# Nanobody mutations at the interface with prophage pi2 protein 40

Target, prophage pi2 protein 40: MEKTIIIDGKQVRLKGTAATVKKYKAQFRRDLFADMFGLGIISPITPQDGSQPTIDLANADLSKVDFEVIYDLVWLYAKTANPEIADPITWLDGFDEFPISEIIPEIMDLIQSTMGAKKK

Starting nanobody, numbered sequentially along its chain: QVQLVESGGGLVQAGGSLRLSCAASGFDDSGAMIAWFRRAPGKEREFVAAIRWIDDSGFYTDSVKGRFTISRDHAKNTVSLQMNSLRPEDTAVYYCAAILETDEPGLYNLYWGQGTRVTVSA

Predicted starting complex, target first:
């Protein structure tokens, strides 16, 4: 899955593949799945009326976002799309603004694909 | 219908091992993840490990890394959690969960098993 978003007025190509989770672990030495659940960014929802329990990425708790996880994930998508970009810190230094709260909604579909969502 | 049946819980001394199993049925293979969660007394349910159904890749929370191994037996349609070097803080009810895609992007249905109790004595 590939898309382009705007960050700080710049076009940024992002790409997710079947290898994204393995690349995350190799690059950052962390397990992306454990990071998402262990930080409480996504949590099971059990409705009080007894209806089906769910996990809904649209209801991610932004107050619990570890900015490092989001910065690293966006960089990984960008590096996958363009292998010539710099290391994470150097690449991020190229932006005056990197508004995490605005970026998360733009990459939700890539996150869904990475978490093992069904491909159409 | 989705069915999840856990087994293999019990009492074990610290440093010991247990193998939990989850018989999982009633869903297609595509997009599914099977996870283990646990609930210690007085605590919220927490993530332990997951296996992605499409490629059997395993994921673990930091506190169990190197001690627990999640695996799938394709012939028996079971997911196992091998728990080694058990500690008293691993004492919890362990739940198997299926995380299945819906037609809505980013929305997953969650199915819980009944849980199996693991007690690790000092």
């Amino acid at each position: 899955m590939e898309k382009t978003i705007i960050i700080d007025g710049k076009q940024v190509r992002l790409k997710g593949t079947a290898a994204t989770v393995k690349k995350y672990k190799a690059q950052f030495r962390r397990d992306l799945f454990a990071d998402m659940f262990g930080l409480g960014i996504i949590s099971p929802i059990t409705p009080q009326d007894g209806s089906q329990p769910t996990i809904d990425l649209a209801n991610a708790d932004l107050s619990k976002v570890d900015f490092e996880v989001i910065y690293d994930l966006v960089w990984l998508y960008a590096k996958t799309a363009n292998p010539e970009i710099a290391d994470p810190i150097t690449w991020l230094d190229g932006f005056d603004e990197f508004p995490i709260s605005e970026i998360i909604p733009e990459i939700m579909d890539l996150i869904q694909s990475t978490m093992g969502a069904k491909k159409k | 219908q989705v069915q999840l049946v856990e087994s293999g819980g019990g009492l074990v001394q610290a440093g010991g091992s247990l193998r939990l199993s989850c018989a999982a049925s009633g869903f297609d293979d595509s997009g599914a993840m099977i996870a283990w969660f646990r609930r210690a007394p007085g605590k919220e349910r927490e993530f332990v490990a997951a296996i992605r159904w499409i490629d059997d890749s395993g994921f673990y929370t930091d506190s169990v890394k190197g001690r627990f191994t999640i695996s799938r037996d394709h012939a028996k349609n079971t997911v196992s959690l091998q728990m080694n070097s058990l500690r008293p803080e691993d004492t919890a009810v362990y739940y198997c969960a299926a995380i299945l895609e819906t037609d809505e992007p980013g929305l997953y249905n969650l199915y819980w098993g009944q849980g199996t109790r693991v007690t690790v004595s000092a």

All structures and binding outcomes described here were computed, not measured.

## The CDR loops and their target contacts

The nanobody mutant Gly31Ile/Ile99Leu was predicted to bind more weakly than the start, which remained the working design. In CDR1, Gly31 had grazed target Ala117 and Lys118, while Ile99 in CDR3 had rested against target Phe37 and Ile55. The mutant could not be placed reliably, so crowding at 31 and a poorer fit at 99 were both possible.

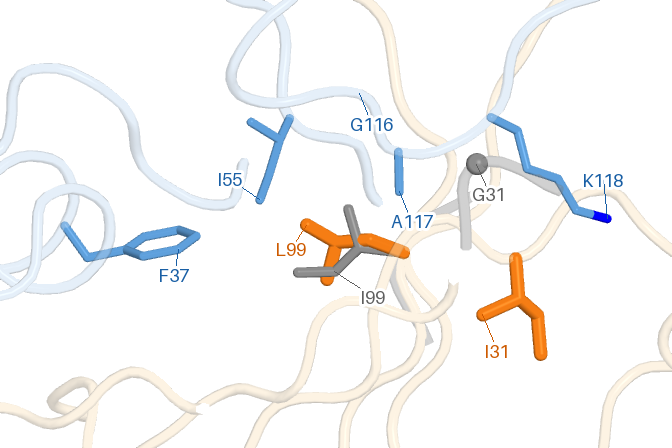
Gly31Ile/Ile99Leu is shown with old side chains in gray, new ones in orange, and target Phe37, Ile55, Gly116, Ala117 and Lys118 in blue. These views use one predicted model apiece and draw its polar contacts as dashes; the text follows the consensus of the predictions, so the two can differ.

Ser30Glu/Phe59Tyr left predicted affinity about the same and was not kept. Neither residue at CDR1 position 30 made a lasting contact. In CDR2, Phe59 had touched target Val21, Asp31 and Phe33, whereas tyrosine touched only Asp31, a loss with no evident net cost.

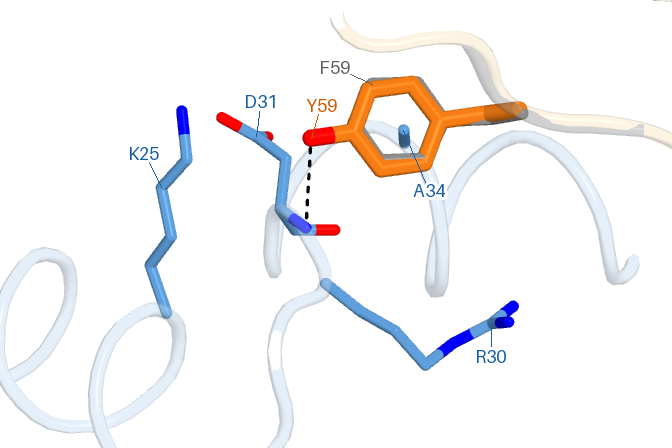
Phe59Tyr is shown near target Lys25, Arg30, Asp31 and Ala34, with the old binder superimposed on the new pose.

With Asn109Val/Tyr111Leu, predicted affinity fell. Both original CDR3 side chains had lain against target Gln52. Aliphatic replacements may have suited that polar neighbor less well, but the mutant's position was too uncertain to tell.

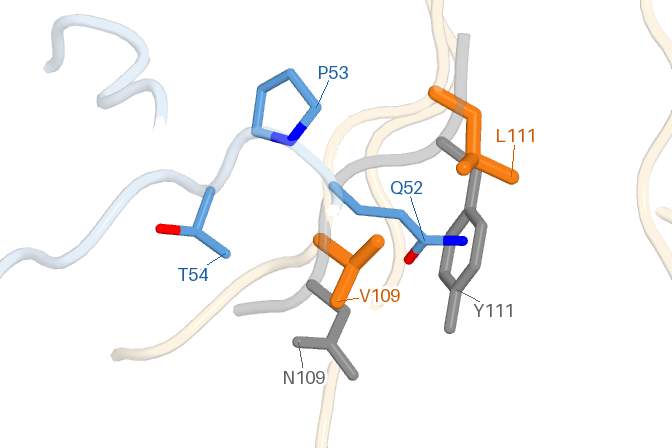
Asn109Val/Tyr111Leu is shown beside target Gln52, Pro53 and Thr54.

Tyr108Asp/Tyr111Pro scored far below the working design. Tyr108 had formed a main-chain hydrogen bond with target Ile55 and covered Ile55 and Leu57, while Tyr111 had met target Gln52. No dependable pose emerged. Plausibly, aspartate brought charge to a hydrophobic patch, or proline distorted the loop's backbone.

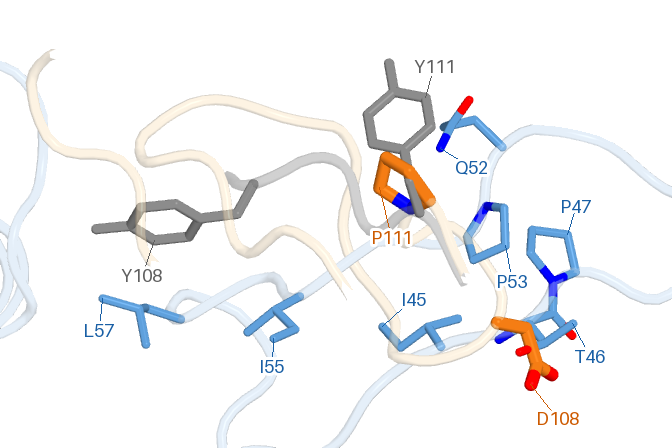
Tyr108Asp/Tyr111Pro is overlaid on the earlier pose, with target Ile45, Thr46, Pro47, Gln52, Pro53, Ile55 and Leu57.

Predicted binding was weaker for Asp103Leu/Leu107Gly. Within CDR3, Asp103 had lacked a steady partner, but Leu107 had lain across target Thr54 and Asp56. Glycine removes that side chain and loosens the backbone, a possible explanation that the mutant's poorly defined pose could not confirm.

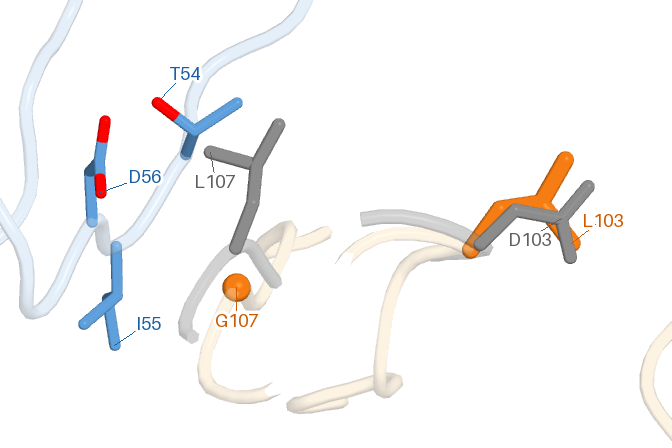
Asp103Leu/Leu107Gly is overlaid on the earlier pose beside target Thr54, Ile55 and Asp56.

Gly31Ile/Tyr111Met was computed to be unfavorable. It altered the light contact with target Ala117 and Lys118 and the ring against target Gln52, and gave no trustworthy complex. Both mutants containing Ile31 had now lost ground, casting suspicion on it without isolating it.

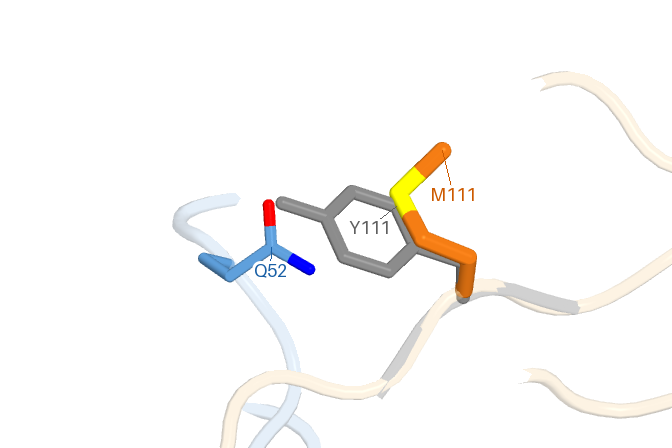
Tyr111Met is overlaid on the earlier pose next to target Gln52.

## CDR3 along the target strand

Leu110Ile lowered predicted affinity. Leu110 had nestled against target Pro44 and Pro53, with its backbone hydrogen-bonded to Gln52 and Pro53. Because isoleucine is equal in size, the result pointed to sensitivity to shape, although the new contacts could not be established.

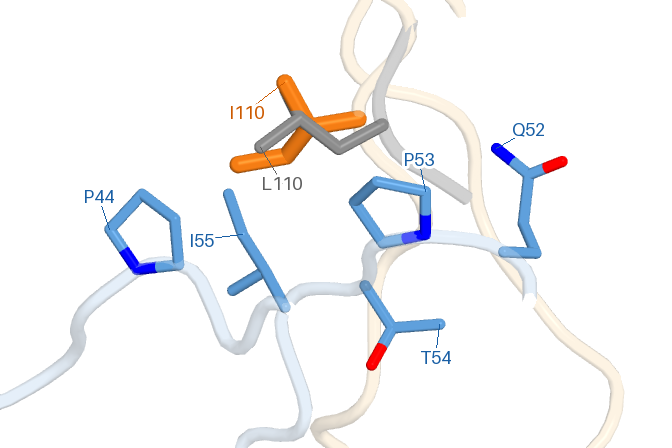
Leu110Ile is overlaid on the earlier pose among target Pro44, Gln52, Pro53, Thr54 and Ile55.

Tyr111Phe scored about level with the working design and was not adopted. Either ring leaned on target Gln52, suggesting that the hydroxyl contributed little.

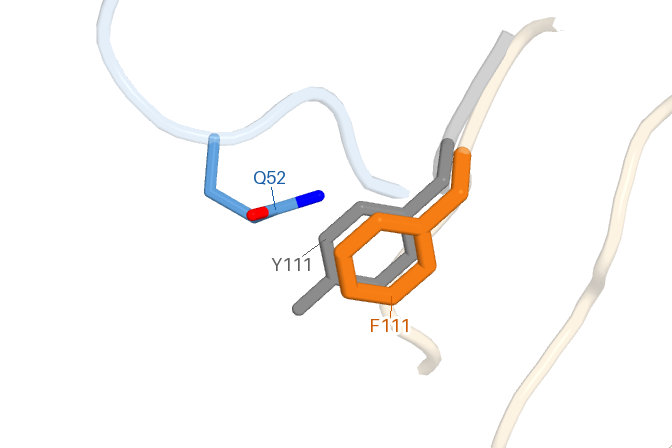
Tyr111Phe is shown with target Gln52.

Tyr108Phe/Leu110Val was predicted to bind more tightly and became the working design. Phe108 kept the hydrogen bond and packing with target Ile55, but exchanged Leu57 for Gln112 and Met115. Val110 preserved leucine's contacts and added target Thr54 and Ile55. Elsewhere, binder Arg52 gained contact with target Met115, and binder Trp112 with target Pro53. A less polar ring and a smaller aliphatic side chain may have seated the loop better on this largely hydrophobic surface, though neither mutation was tested alone.

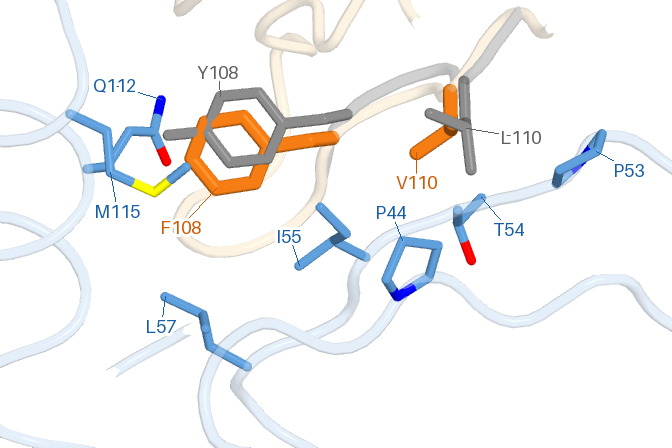
Tyr108Phe/Leu110Val is shown with target Pro44, Pro53, Thr54, Ile55, Leu57, Gln112 and Met115.

## CDR2 and CDR3 around the target helices

Predicted affinity rose with Phe59His/Asn109Met, and both mutations were carried forward. Phe59 had contacted target Val21 and Phe33 in the working design. Histidine kept Phe33, gave up Val21, and both touched and hydrogen-bonded to target Asp31. Met109, like asparagine, lay against target Gln52. Binder Pro105 also reached target Asp109, while binder Arg52 lost target Met115 and Gly116. A compact polar ring plausibly suited a site bordered by a carboxylate and an aromatic group, but Met109 could also have contributed.

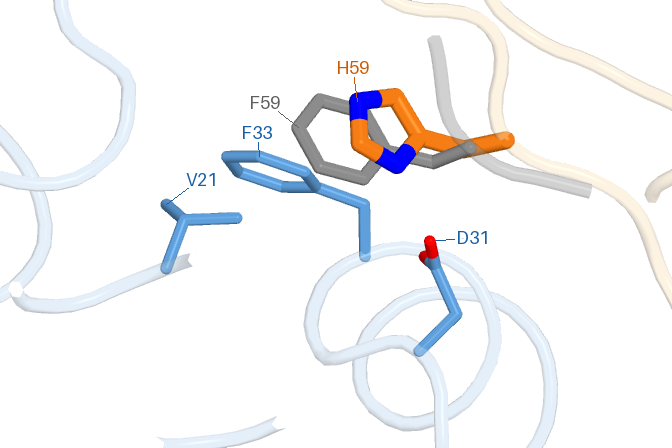
Phe59His is shown with target Val21, Asp31 and Phe33.

Arg52Trp scored below the new working design. This CDR2 arginine had touched target Phe33 and hydrogen-bonded to the backbone of Thr114. Tryptophan contacted Phe33 and Met115 but lacked the bond, suggesting that added hydrophobic surface could not replace it. CDR3 contacts shifted too: Phe108 gained target Leu57, Glu101 and Phe108 lost target Gln112, and Pro105 lost target Asp109.

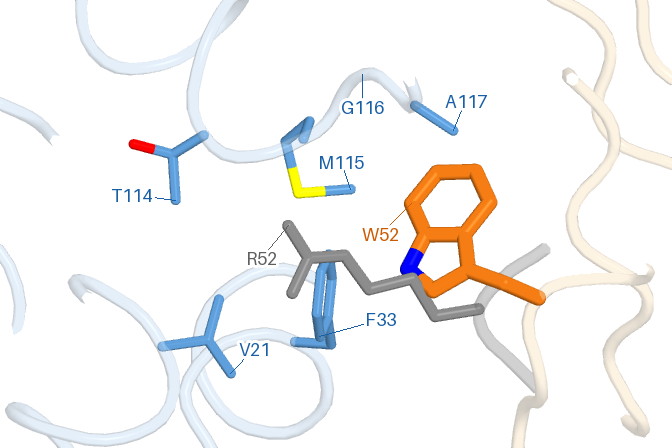
Arg52Trp is shown among target Val21, Phe33, Thr114, Met115, Gly116 and Ala117.

For Ile54Arg/Val110Met, predicted binding was much weaker. Arginine at CDR2 position 54 retained isoleucine's contact with target Gly116. Met110 kept the backbone bonds but lost target Thr54, and the binder's framework Phe37 parted from target Pro44. The longer methionine may have wedged the surfaces apart, although the new charge at 54 could not be excluded as a cause.

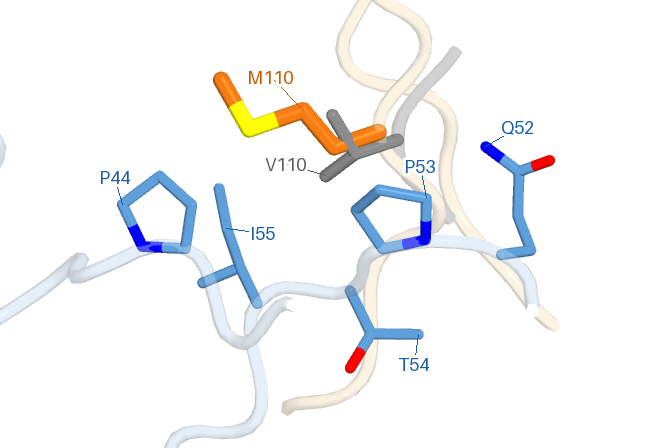
Val110Met is shown with target Pro44, Gln52, Pro53, Thr54 and Ile55.

Ile54Phe/Phe108Gly was computed to be strongly unfavorable. Ile54 had touched only target Gly116, whereas Phe108 had bridged target Ile55 in the strand and Gln112 and Met115 in a helix. Removing that bridge seemed the likelier cause, but the paired mutations and an unreliable pose left the question open.

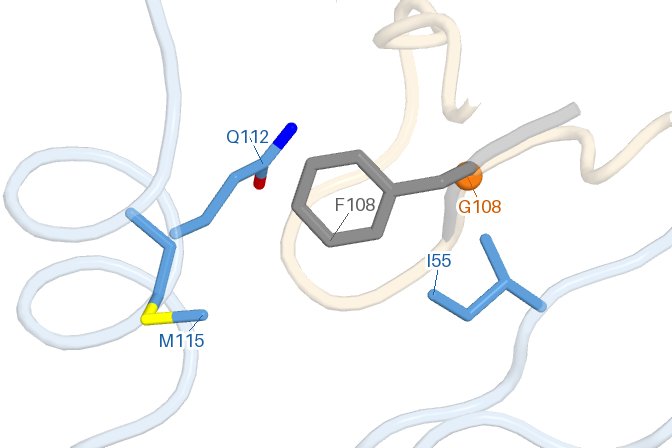
Phe108Gly is shown with target Ile55, Gln112 and Met115.

Gly106Val/Leu107Val reduced predicted affinity. Val106 retained glycine's backbone hydrogen bonds to target Leu57 and Gln112 and added packing against target Leu57, Ala58 and Met108. Val107 held target Thr54 but lost Asp56, while binder Glu101 and Pro105 lost target Gln112 and Asp109, respectively. Adjacent beta-branched residues may have constrained the loop at a cost greater than the new packing repaid.

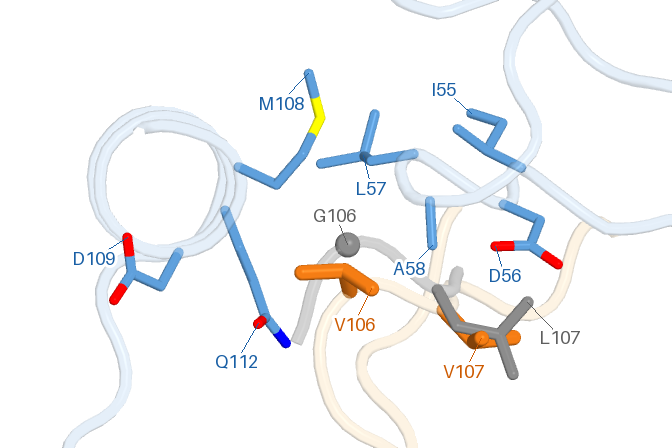
Gly106Val/Leu107Val is shown with target Ile55, Asp56, Leu57, Ala58, Met108, Asp109 and Gln112.

## The target's C-terminal segment and proline patch

Predicted affinity fell sharply with Met33Val/Val110Leu. In CDR1, Met33 had spanned target Phe33, Phe37 and Met115, but the shorter valine reached only Phe33. Leu110 lost target Thr54, and binder Phe37 lost target Pro44. Too little reach at one site and extra bulk at the other may both have mattered.

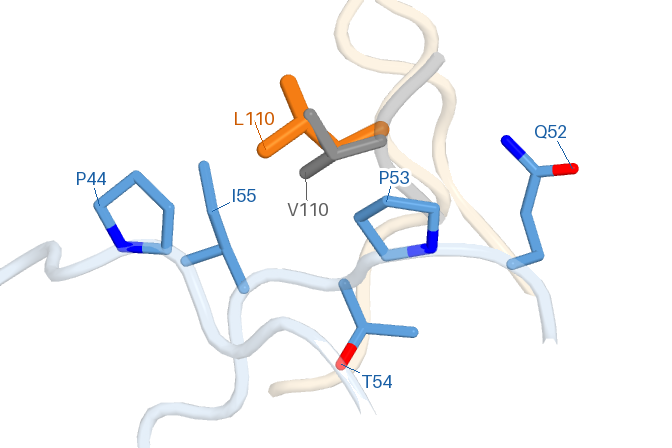
Val110Leu is shown beside target Pro44, Gln52, Pro53, Thr54 and Ile55.

Ala32Val strengthened predicted binding and joined the working design. Alanine at this CDR1 position had touched only target Ala117, whereas valine also reached Met115 and Gly116. Binder Arg52 regained target Met115, and binder Glu101 hydrogen-bonded to the backbone of target Lys118, although Glu101 lost target Gln112 and binder Pro105 lost target Asp109. The added methyl groups probably filled space beside the target's C-terminal segment.

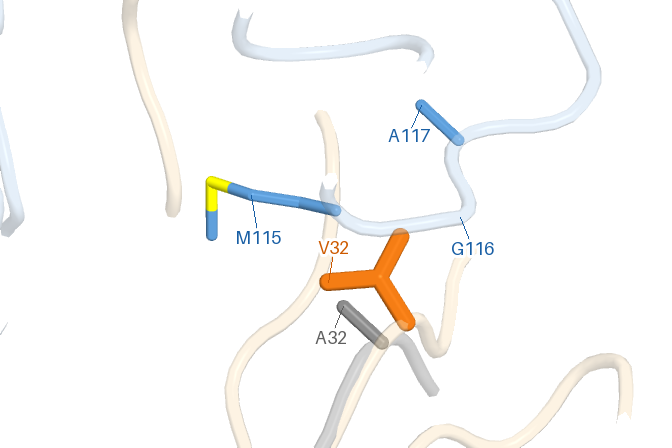
Ala32Val is shown with target Met115, Gly116 and Ala117.

The Arg52Leu/Val110Ile mutant was predicted to bind more weakly. Leu52 kept target Phe33 but lost Met115, Gly116 and the hydrogen bond to Thr114. Ile110 retained the backbone bonds but lost target Ile55. Binder Val32 also lost target Gly116, while binder Phe108 gained target Leu57. Either mutation could have been responsible, given the earlier results for Arg52Trp and Leu110Ile.

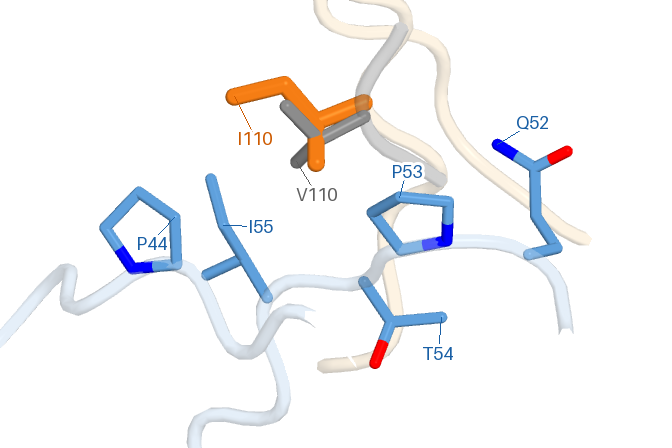
Val110Ile is shown among target Pro44, Gln52, Pro53, Thr54 and Ile55.

Ile54Gln/Tyr111Leu made no appreciable difference to predicted binding and was not retained. Gln54 settled against target Gly116, which isoleucine had only brushed in this design, while Leu111 nearly lost tyrosine's contact with target Gln52. Either both positions were tolerant or their effects canceled.

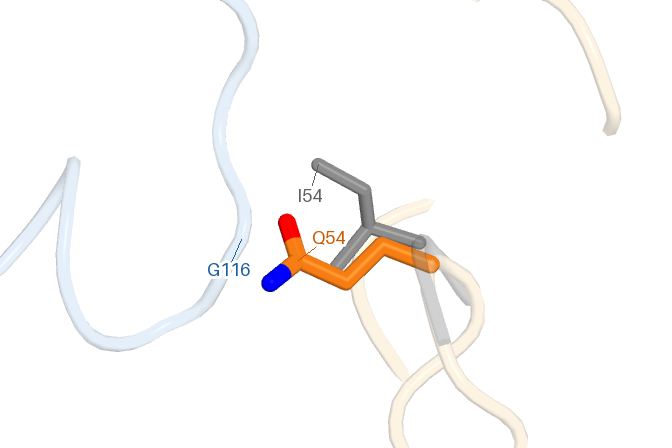
Ile54Gln is shown next to target Gly116.

## What the target wants from a binder

The best design carried Ala32Val/Phe59His/Tyr108Phe/Asn109Met/Leu110Val. It scored far above the start, and its interface was predicted with confidence.

Final sequence: QVQLVESGGGLVQAGGSLRLSCAASGFDDSGVMIAWFRRAPGKEREFVAAIRWIDDSGHYTDSVKGRFTISRDHAKNTVSLQMNSLRPEDTAVYYCAAILETDEPGLFMVYWGQGTRVTVSA

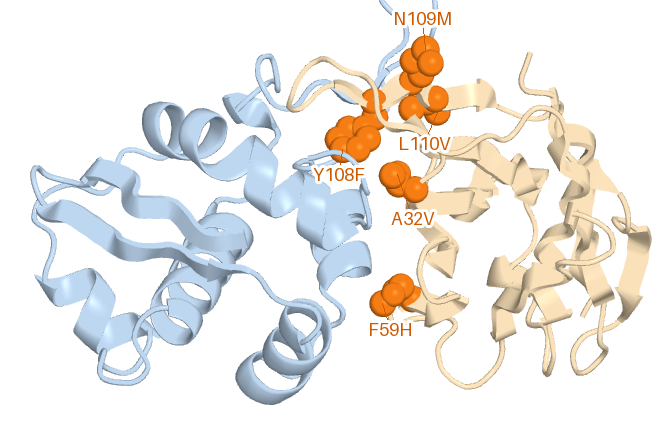
The final complex is shown with the target in pale blue, the binder in pale orange, and side chains that differ from the start as orange spheres.

The predictions favored a CDR3 whose backbone at 106, 108 and 110 paired with target Leu57, Ile55 and Pro53. Its preferred combination was glycine at 106, leucine at 107, a phenylalanine ring at 108 and a compact valine at 110, with methionine accepted at 109. Binder Met33, Phe37, Phe47, Ile99 and Trp112 supplied hydrophobic support around target Phe33, Phe37 and Pro44.

Around this core, the predictions favored a small branched side chain at binder position 32 and well-placed hydrogen-bonding groups: His59 toward target Asp31, Arg52 toward the backbone of target Thr114, and Glu101 toward the backbone of target Lys118, with a salt bridge to Lys120. Binder positions 30, 54 and 111 appeared to tolerate some substitutions.

The predictions disfavored hydrophobic replacements for binder Arg52 and side chains larger than valine at 110. On the less certain evidence of paired mutations, they also argued against isoleucine at 31, shortening 33 or 107, valine at 106, aspartate or glycine at 108, and proline at 111.